An arginine projects from one helix of the target, a DUF4406 domain-containing protein from Selenomonas, next to a patch of alanines. A 91-residue minibinder lays its first and fourth helices across this site. All structures and binding effects described here, however believable, are computed and not measured.

Target sequence: MKRYYISHPFTGNEEANLADAERIRAELKASYPNICFMNPLGMFGDGGTTDYCTALADAMELLSCCEAIILCPGWERSIGCRAEKAYAIHKGIKITYLNEFNAETAKEKNDECGADKR

Starting binder: DKEEREALIDLAKAFQAAVKYLAKIYPSPPVKELLKKIKEFLKAAEDSDESFDELFEKIKKAVEKFAKELKKKTSAEKRLLSLFERLFHFV

In silico complex, binder last:
């Protein structure tokens, strides 16, 4: 089973960001039941029970086990997401973006519906 | 190389955030000096034409000096040093 890492902003709006990351994970899983979508915010980003160094180190270990990273909207402004992208680059992990991932899904569904229907 | 330089800068910003966290919990002269050196590194990396290797050697030496100046490391300081190694071991 493939493992894809969800990179989502957290700091500054932790409860809302955790809820949004879990919504994204659940929607992706419904569309791709044979992919394991890893949400580090559900594992490490618990707003105050895990220190920053430990959370970041554990997130990088989890990412190193994934074959792709999915960068969620707002990643450009997030120190954590930018670091995860940078780490993925150095580890040779595939870089994807949620918007592009969704567009790829839409194309696959259109192809399955047949070319001449539209 | 430019993409790799940008990636190094982004990793260093994440490390800076970790050092700021440590400075908040365990303020000390070694932690404050490390934070100063990281700020200088990031400014040089964004503003100068120094090579990636030259810049990285400066931050590496700053971290080594920090580790050496600690007589007995707290758990947080040990985790910070481990984070540095994880983020930058491939450099």
């Amino acid at each position: 089973m493939k493992r894809y890492y969800i990179s989502h902003p957290f700091t500054g709006n932790e409860e809302a960001n955790l809820a949004d990351a879990e919504r994204i994970r659940a929607e992706l899983k419904a569309s791709y039941p044979n992919i394991c979508f890893m949400n580090p915010l559900g594992m490490f980003g618990d707003g105050g029970t895990t220190d920053y160094c430990t959370a970041l180190a554990d997130a990088m270990e989890l990412l190193s086990c994934c074959e792709a990273i999915i960068l969620c909207p707002g990643w450009e402004r997030s120190i954590g997401c930018r670091a995860e992208k940078a780490y993925a680059i150095h580890k040779g992990i595939k870089i994807t973006y949620l918007n592009e991932f969704n567009a790829e899904t839409a194309k696959e569904k259109n192809d399955e519906c047949g070319a001449d229907k539209r | 190389d430019k993409e790799e330089r940008e990636a190094l800068i982004d990793l260093a910003k994440a490390f800076q955030a970790a050092v700021k966290y440590l400075a908040k919990i365990y303020p000390s002269p070694p932690v404050k000096e490390l934070l100063k050196k990281i700020k200088e590194f990031l400014k040089a990396a964004e503003d100068s034409d120094e090579s990636f290797d030259e810049l990285f050697e400066k931050i590496k030496k700053a971290v080594e000096k920090f580790a050496k100046e600690l007589k007995k490391k707290t758990s947080a300081e040990k985790r910070l040093l481990s984070l540095f190694e994880r983020l930058f071991h491939f450099v």

The starting design is the current lead until a mutant outperforms it. What happens with Asp10→Asn, where the binder's aspartate forms a salt bridge with that arginine, the target's Arg82? Predicted binding is weaker. Asn10 still hydrogen-bonds to Arg82, but the salt bridge is gone, as is another from the binder's Glu6. A neutral amide probably cannot replace the charge.

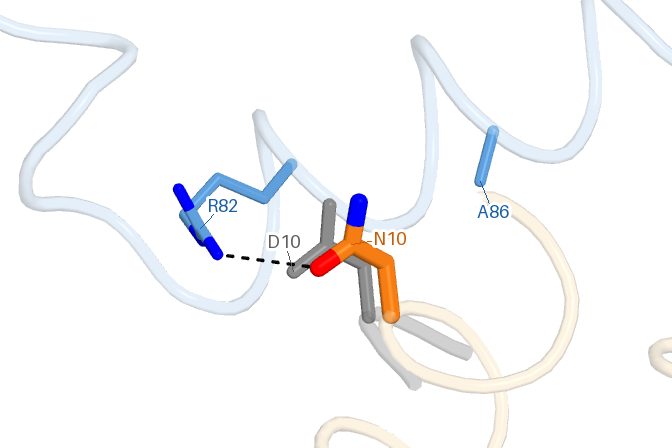
Asp10→Asn beside target Arg82 and Ala86, with the old side chain gray, the new one orange and target residues blue. Each close-up shows one of several predicted models, with close polar atoms joined by dashes; a bond that most other predictions lack is treated as absent in the text.

How do Glu4→Gln, Glu6→Arg and Ala18→Gln fare together, when the originals respectively graze target His90, pair with Arg82 and rest on Tyr52? The calculation strongly disfavors them. Arg6 finds no steady partner, and Gln18 touches target Tyr52 and Cys53 while the binder's Ala17 and Tyr21 leave Tyr52. Lost charge pairing and crowding could both contribute.

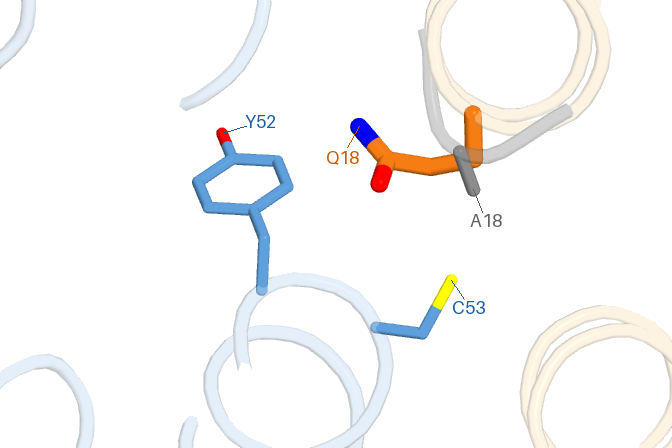
Ala18→Gln with target Tyr52 and Cys53.

What of Glu6→Leu, Arg79→Tyr and Phe90→Leu? Glu6 pairs with target Arg82, Arg79 bonds to Asp51 and Thr54, and Phe90 lies against His90. Predicted binding is much weaker. Leu6 has no lasting contact, Tyr79 leans on target Cys53 and Thr54, and Leu90 makes a backbone hydrogen bond to His90. The blame cannot be assigned to any one substitution.

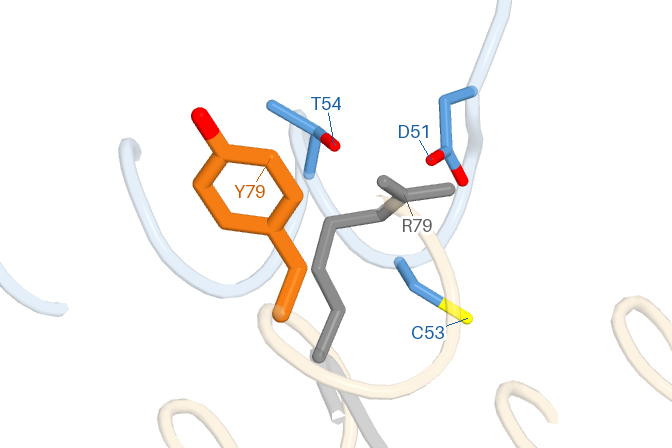
Arg79→Tyr with target Asp51, Cys53 and Thr54.

Can the binder take Glu4→Leu, Leu11→Ile and Phe90→Ile? Glu4 and Phe90 lie by target His90, while Leu11 nestles against Ala83, Ala86 and Tyr87. The set is computed to be unfavorable. Leu4 only brushes His90, Ile90 loses steady contact, and Ile11 retains just Ala86, suggesting poorer packing along this target helix.

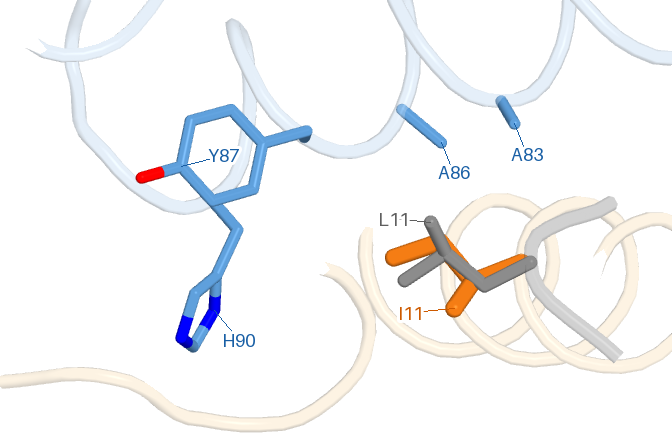
Leu11→Ile, within the combined mutant, with target Ala83, Ala86, Tyr87 and His90.

And Leu11→Ile alone, against the same alanines and tyrosine? Predicted binding is again weaker, with Ile11 reaching only target Ala86. Isoleucine matches leucine in size but branches nearer the backbone, which probably fits this shallow surface less well.

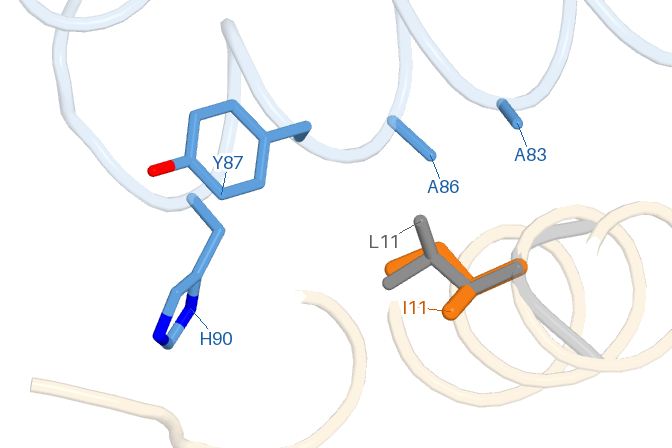
Leu11→Ile alone, with target Ala83, Ala86, Tyr87 and His90.

What does Leu83→Ala do, where the binder's leucine covers target Leu56 and Ala57? The calculation disfavors it. The new alanine keeps Ala57 but falls short of Leu56, likely leaving nonpolar surface uncovered.

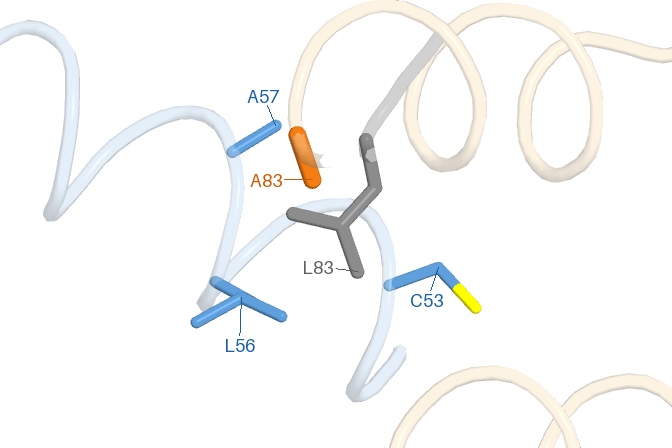
Binder Leu83→Ala with target Cys53, Leu56 and Ala57.

How about Ala7→Asp, at a first-helix position touching target Ala86 and His90? This is favored by the calculation and becomes the current lead. Asp7 preserves that packing and adds a hydrogen bond to His90. A short carboxylate is a natural partner for histidine, which may explain the gain.

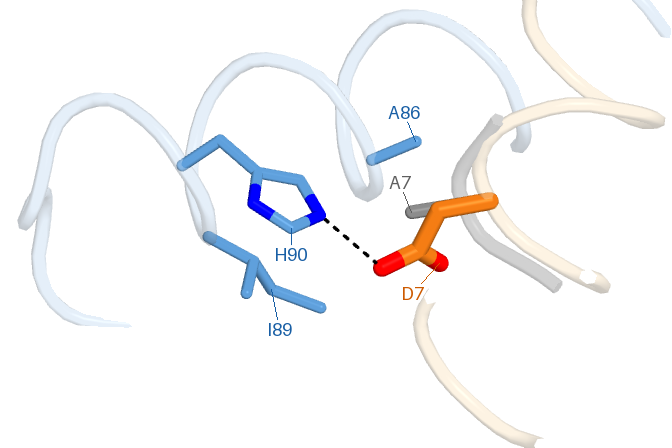
Ala7→Asp with target Ala86, Ile89 and His90.

With Asp7 in place, what follows from Asp10→Glu, Lys13→Pro and His89→Phe? Asp10 packs and pairs with target Arg82, Lys13 skims Ile79, and His89 meets Lys91. Predicted binding is far weaker. Glu10 keeps the salt bridge without the packing, Pro13 contacts target Ile79, and Phe89 hardly reaches Lys91. Proline tends to disrupt helices, making it a suspect, though it is not tested alone.

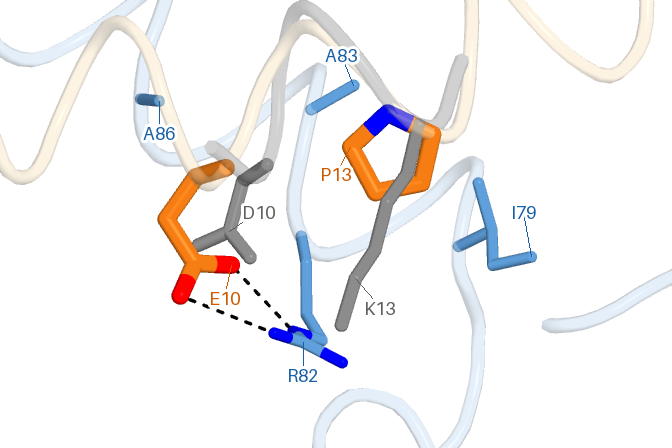
Asp10→Glu and Lys13→Pro with target Ile79, Arg82, Ala83 and Ala86.

Where does Arg79→Gly lead, given the binder arginine's salt bridge to target Asp51 and hydrogen bond to Thr54? Predicted binding is stronger, and this mutant is now the current lead. Gly79 makes only glancing contact, and Asp7 loses its bond to target His90, but the binder's Ala76 reaches Asp51 and Tyr21 reaches Cys53. Removing a long side chain may let the helices settle differently, although the contacts do not fully explain the gain.

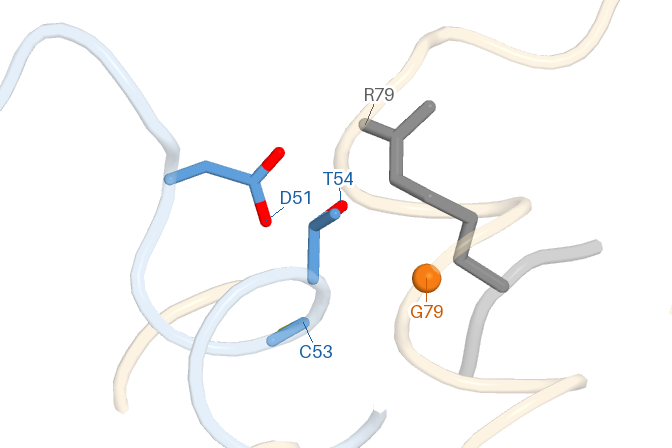
Arg79→Gly with target Asp51, Cys53 and Thr54.

How does this lead respond to Asp7→Asn, Leu11→Phe and Tyr21→Lys? Asp7 touches target Ala86, Leu11 occupies its alanine patch, and Tyr21 spans Asp51, Tyr52 and Cys53. The combination is computed to be highly unfavorable. Asn7 stays on Ala86, but Phe11 loses it, and Lys21 keeps only Tyr52. Poorer fit at both ends of the site may be responsible.

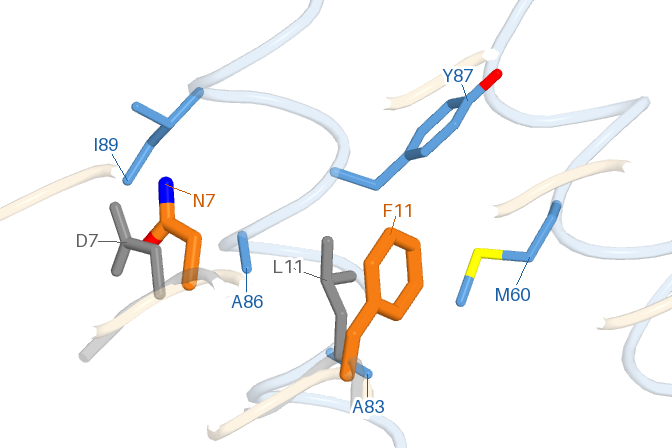
Leu11→Phe and Asp7→Asn with target Met60, Ala83, Ala86, Tyr87 and Ile89.

What comes of Ala18→Ile, where the binder's methyl group sits on target Tyr52? The calculation strongly disfavors it. Ile18 contacts target Leu56 instead, and the binder shifts, separating Asp10 from Arg82. There seems to be too little room here for a larger side chain, which would also fit the earlier glutamine mutant.

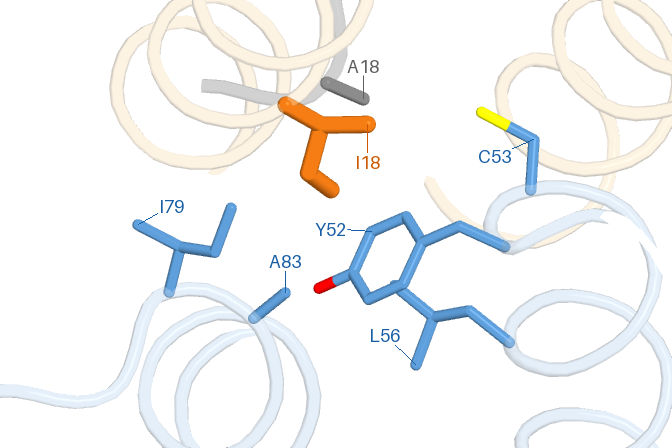
Ala18→Ile with target Tyr52, Cys53, Leu56, Ile79 and Ala83, the old binder overlaid on the new pose.

What about Leu11→His, Leu80→Ile and Ser82→Val? Leu11 covers the alanine patch, Leu80 lies on target Cys53, and Ser82 grazes Ala57. Predicted binding is much weaker, and no reliable bound arrangement emerges. Polar histidine may suit the patch poorly, but there are no trustworthy contacts to check.

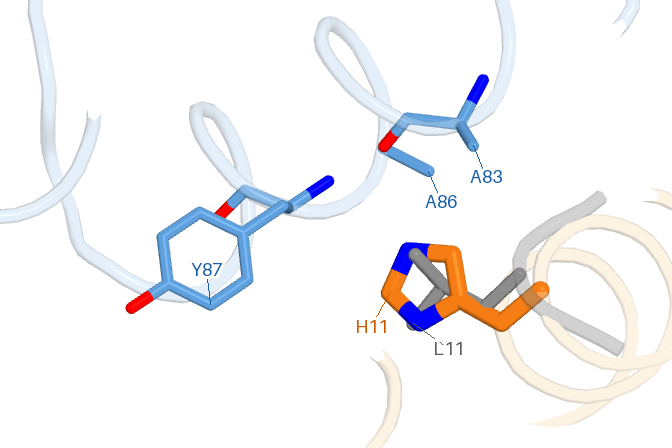
Leu11→His with target Ala83, Ala86 and Tyr87, the mutant overlaid on the earlier design's pose.

How do Ala17→Lys, Ala76→Thr and His89→Ser turn out? Ala17 scarcely meets target Tyr52, Ala76 rests on Asp51, and His89 touches Tyr87 and hydrogen-bonds to Lys91. The calculation favors the trio, making it the current lead. Lys17 hydrogen-bonds to target Thr11 and lies along Tyr52 and Ile79, while Thr76 bonds to Asp51 and touches Cys53. Ser89 largely lets go, and Asp7 regains target His90. The added polar contacts plausibly help, but the credit belongs to the set.

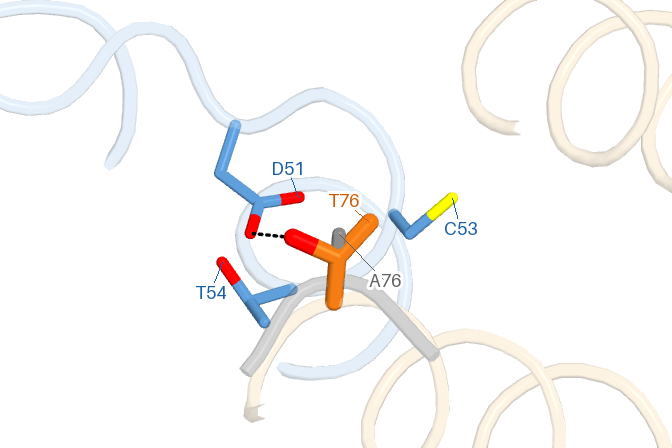
Ala76→Thr with target Asp51, Cys53 and Thr54.

What does Ser82→Arg bring, at a binder position just within reach of target Ala57? Predicted binding is essentially unchanged, so the current lead stays. The new arginine rests on Ala57 and forms a salt bridge with target Asp58. Perhaps the cost of taking these charges out of water cancels their attraction.

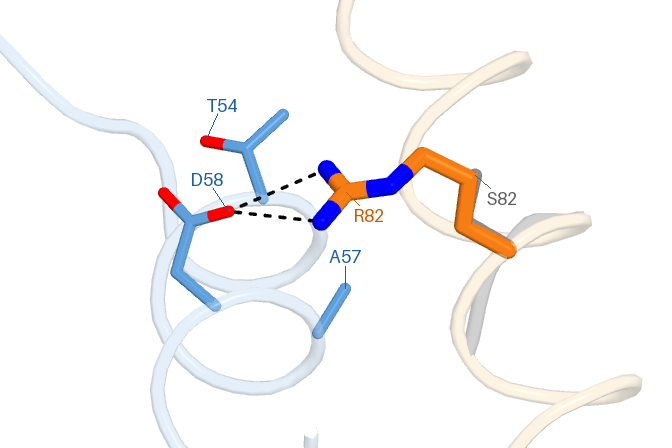
Binder Ser82→Arg with target Thr54, Ala57 and Asp58.

How does Leu83→Gln fare over target Leu56 and Ala57? It is computed to be very unfavorable, and the binder has no dependable placement. Together with the alanine mutant, this suggests that the position needs both bulk and nonpolar character.

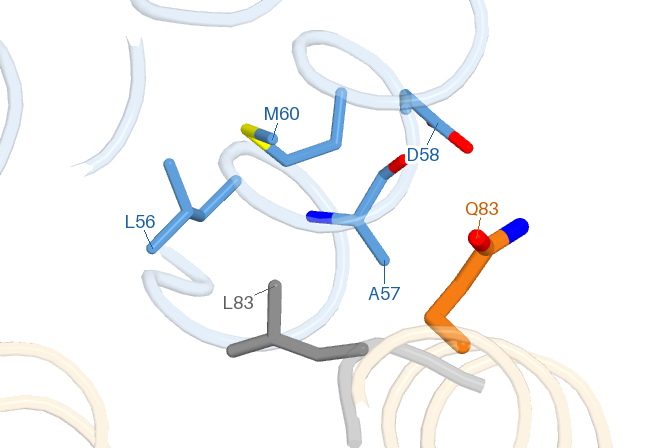
Leu83→Gln with target Leu56, Ala57, Asp58 and Met60, the mutant overlaid on the earlier design's pose.

What happens with Asp7→Ser, Ala18→Phe and Phe90→Leu, where Asp7 and Phe90 engage target His90 and Ala18 sits on Tyr52? Predicted binding is far weaker, again without a credible pose. Crowding by Phe18 would agree with the other enlargements there, but the substitutions cannot be separated.

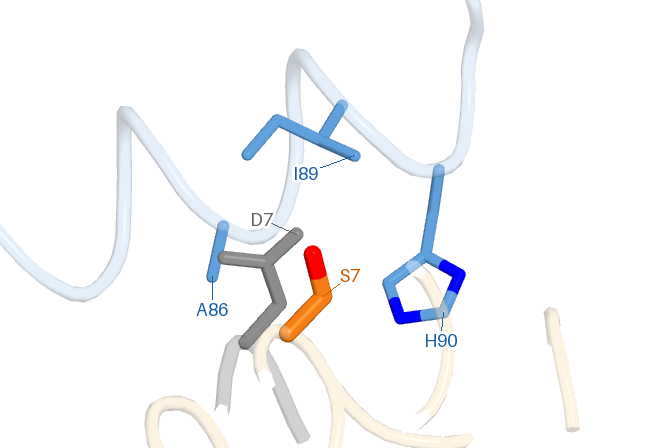
Asp7→Ser with target Ala86, Ile89 and His90.

The best design overall carries Ala7→Asp, Arg79→Gly, Ala17→Lys, Ala76→Thr and His89→Ser. Its interface is confidently modelled, and its predicted binding is much stronger than that of the start.

Final binder: DKEEREDLIDLAKAFQKAVKYLAKIYPSPPVKELLKKIKEFLKAAEDSDESFDELFEKIKKAVEKFAKELKKKTSTEKGLLSLFERLFSFV

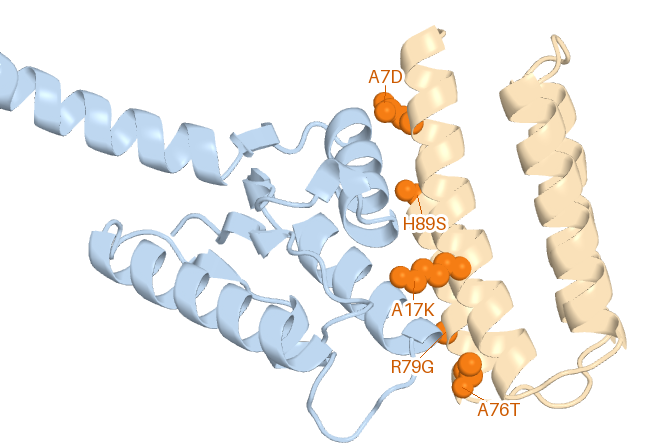
The final complex, with the target pale blue, the binder pale orange and side chains that differ from the start as orange spheres.

For this target, the predictions favor leucine at binder position 11, against Ala83, Ala86 and Tyr87, and at position 83, against Leu56 and Ala57. They favor aspartate at 10 for target Arg82 and at 7 for His90, with small residues at 18, facing Tyr52, and at 79, near Thr54. Lys17 and Thr76, introduced along with Ser89, supply hydrogen bonds to target Thr11 and Asp51. The binder's Tyr21, Arg86 and Phe90 round out the modelled interface, though none is tested alone.

The calculations argue against enlarging binder position 18, neutralizing 10, swapping in isoleucine at 11, or making 83 small or polar. A salt bridge is no guarantee of predicted gain: one added at position 82 changes little, and the design improves when the arginine that makes one at 79 is removed.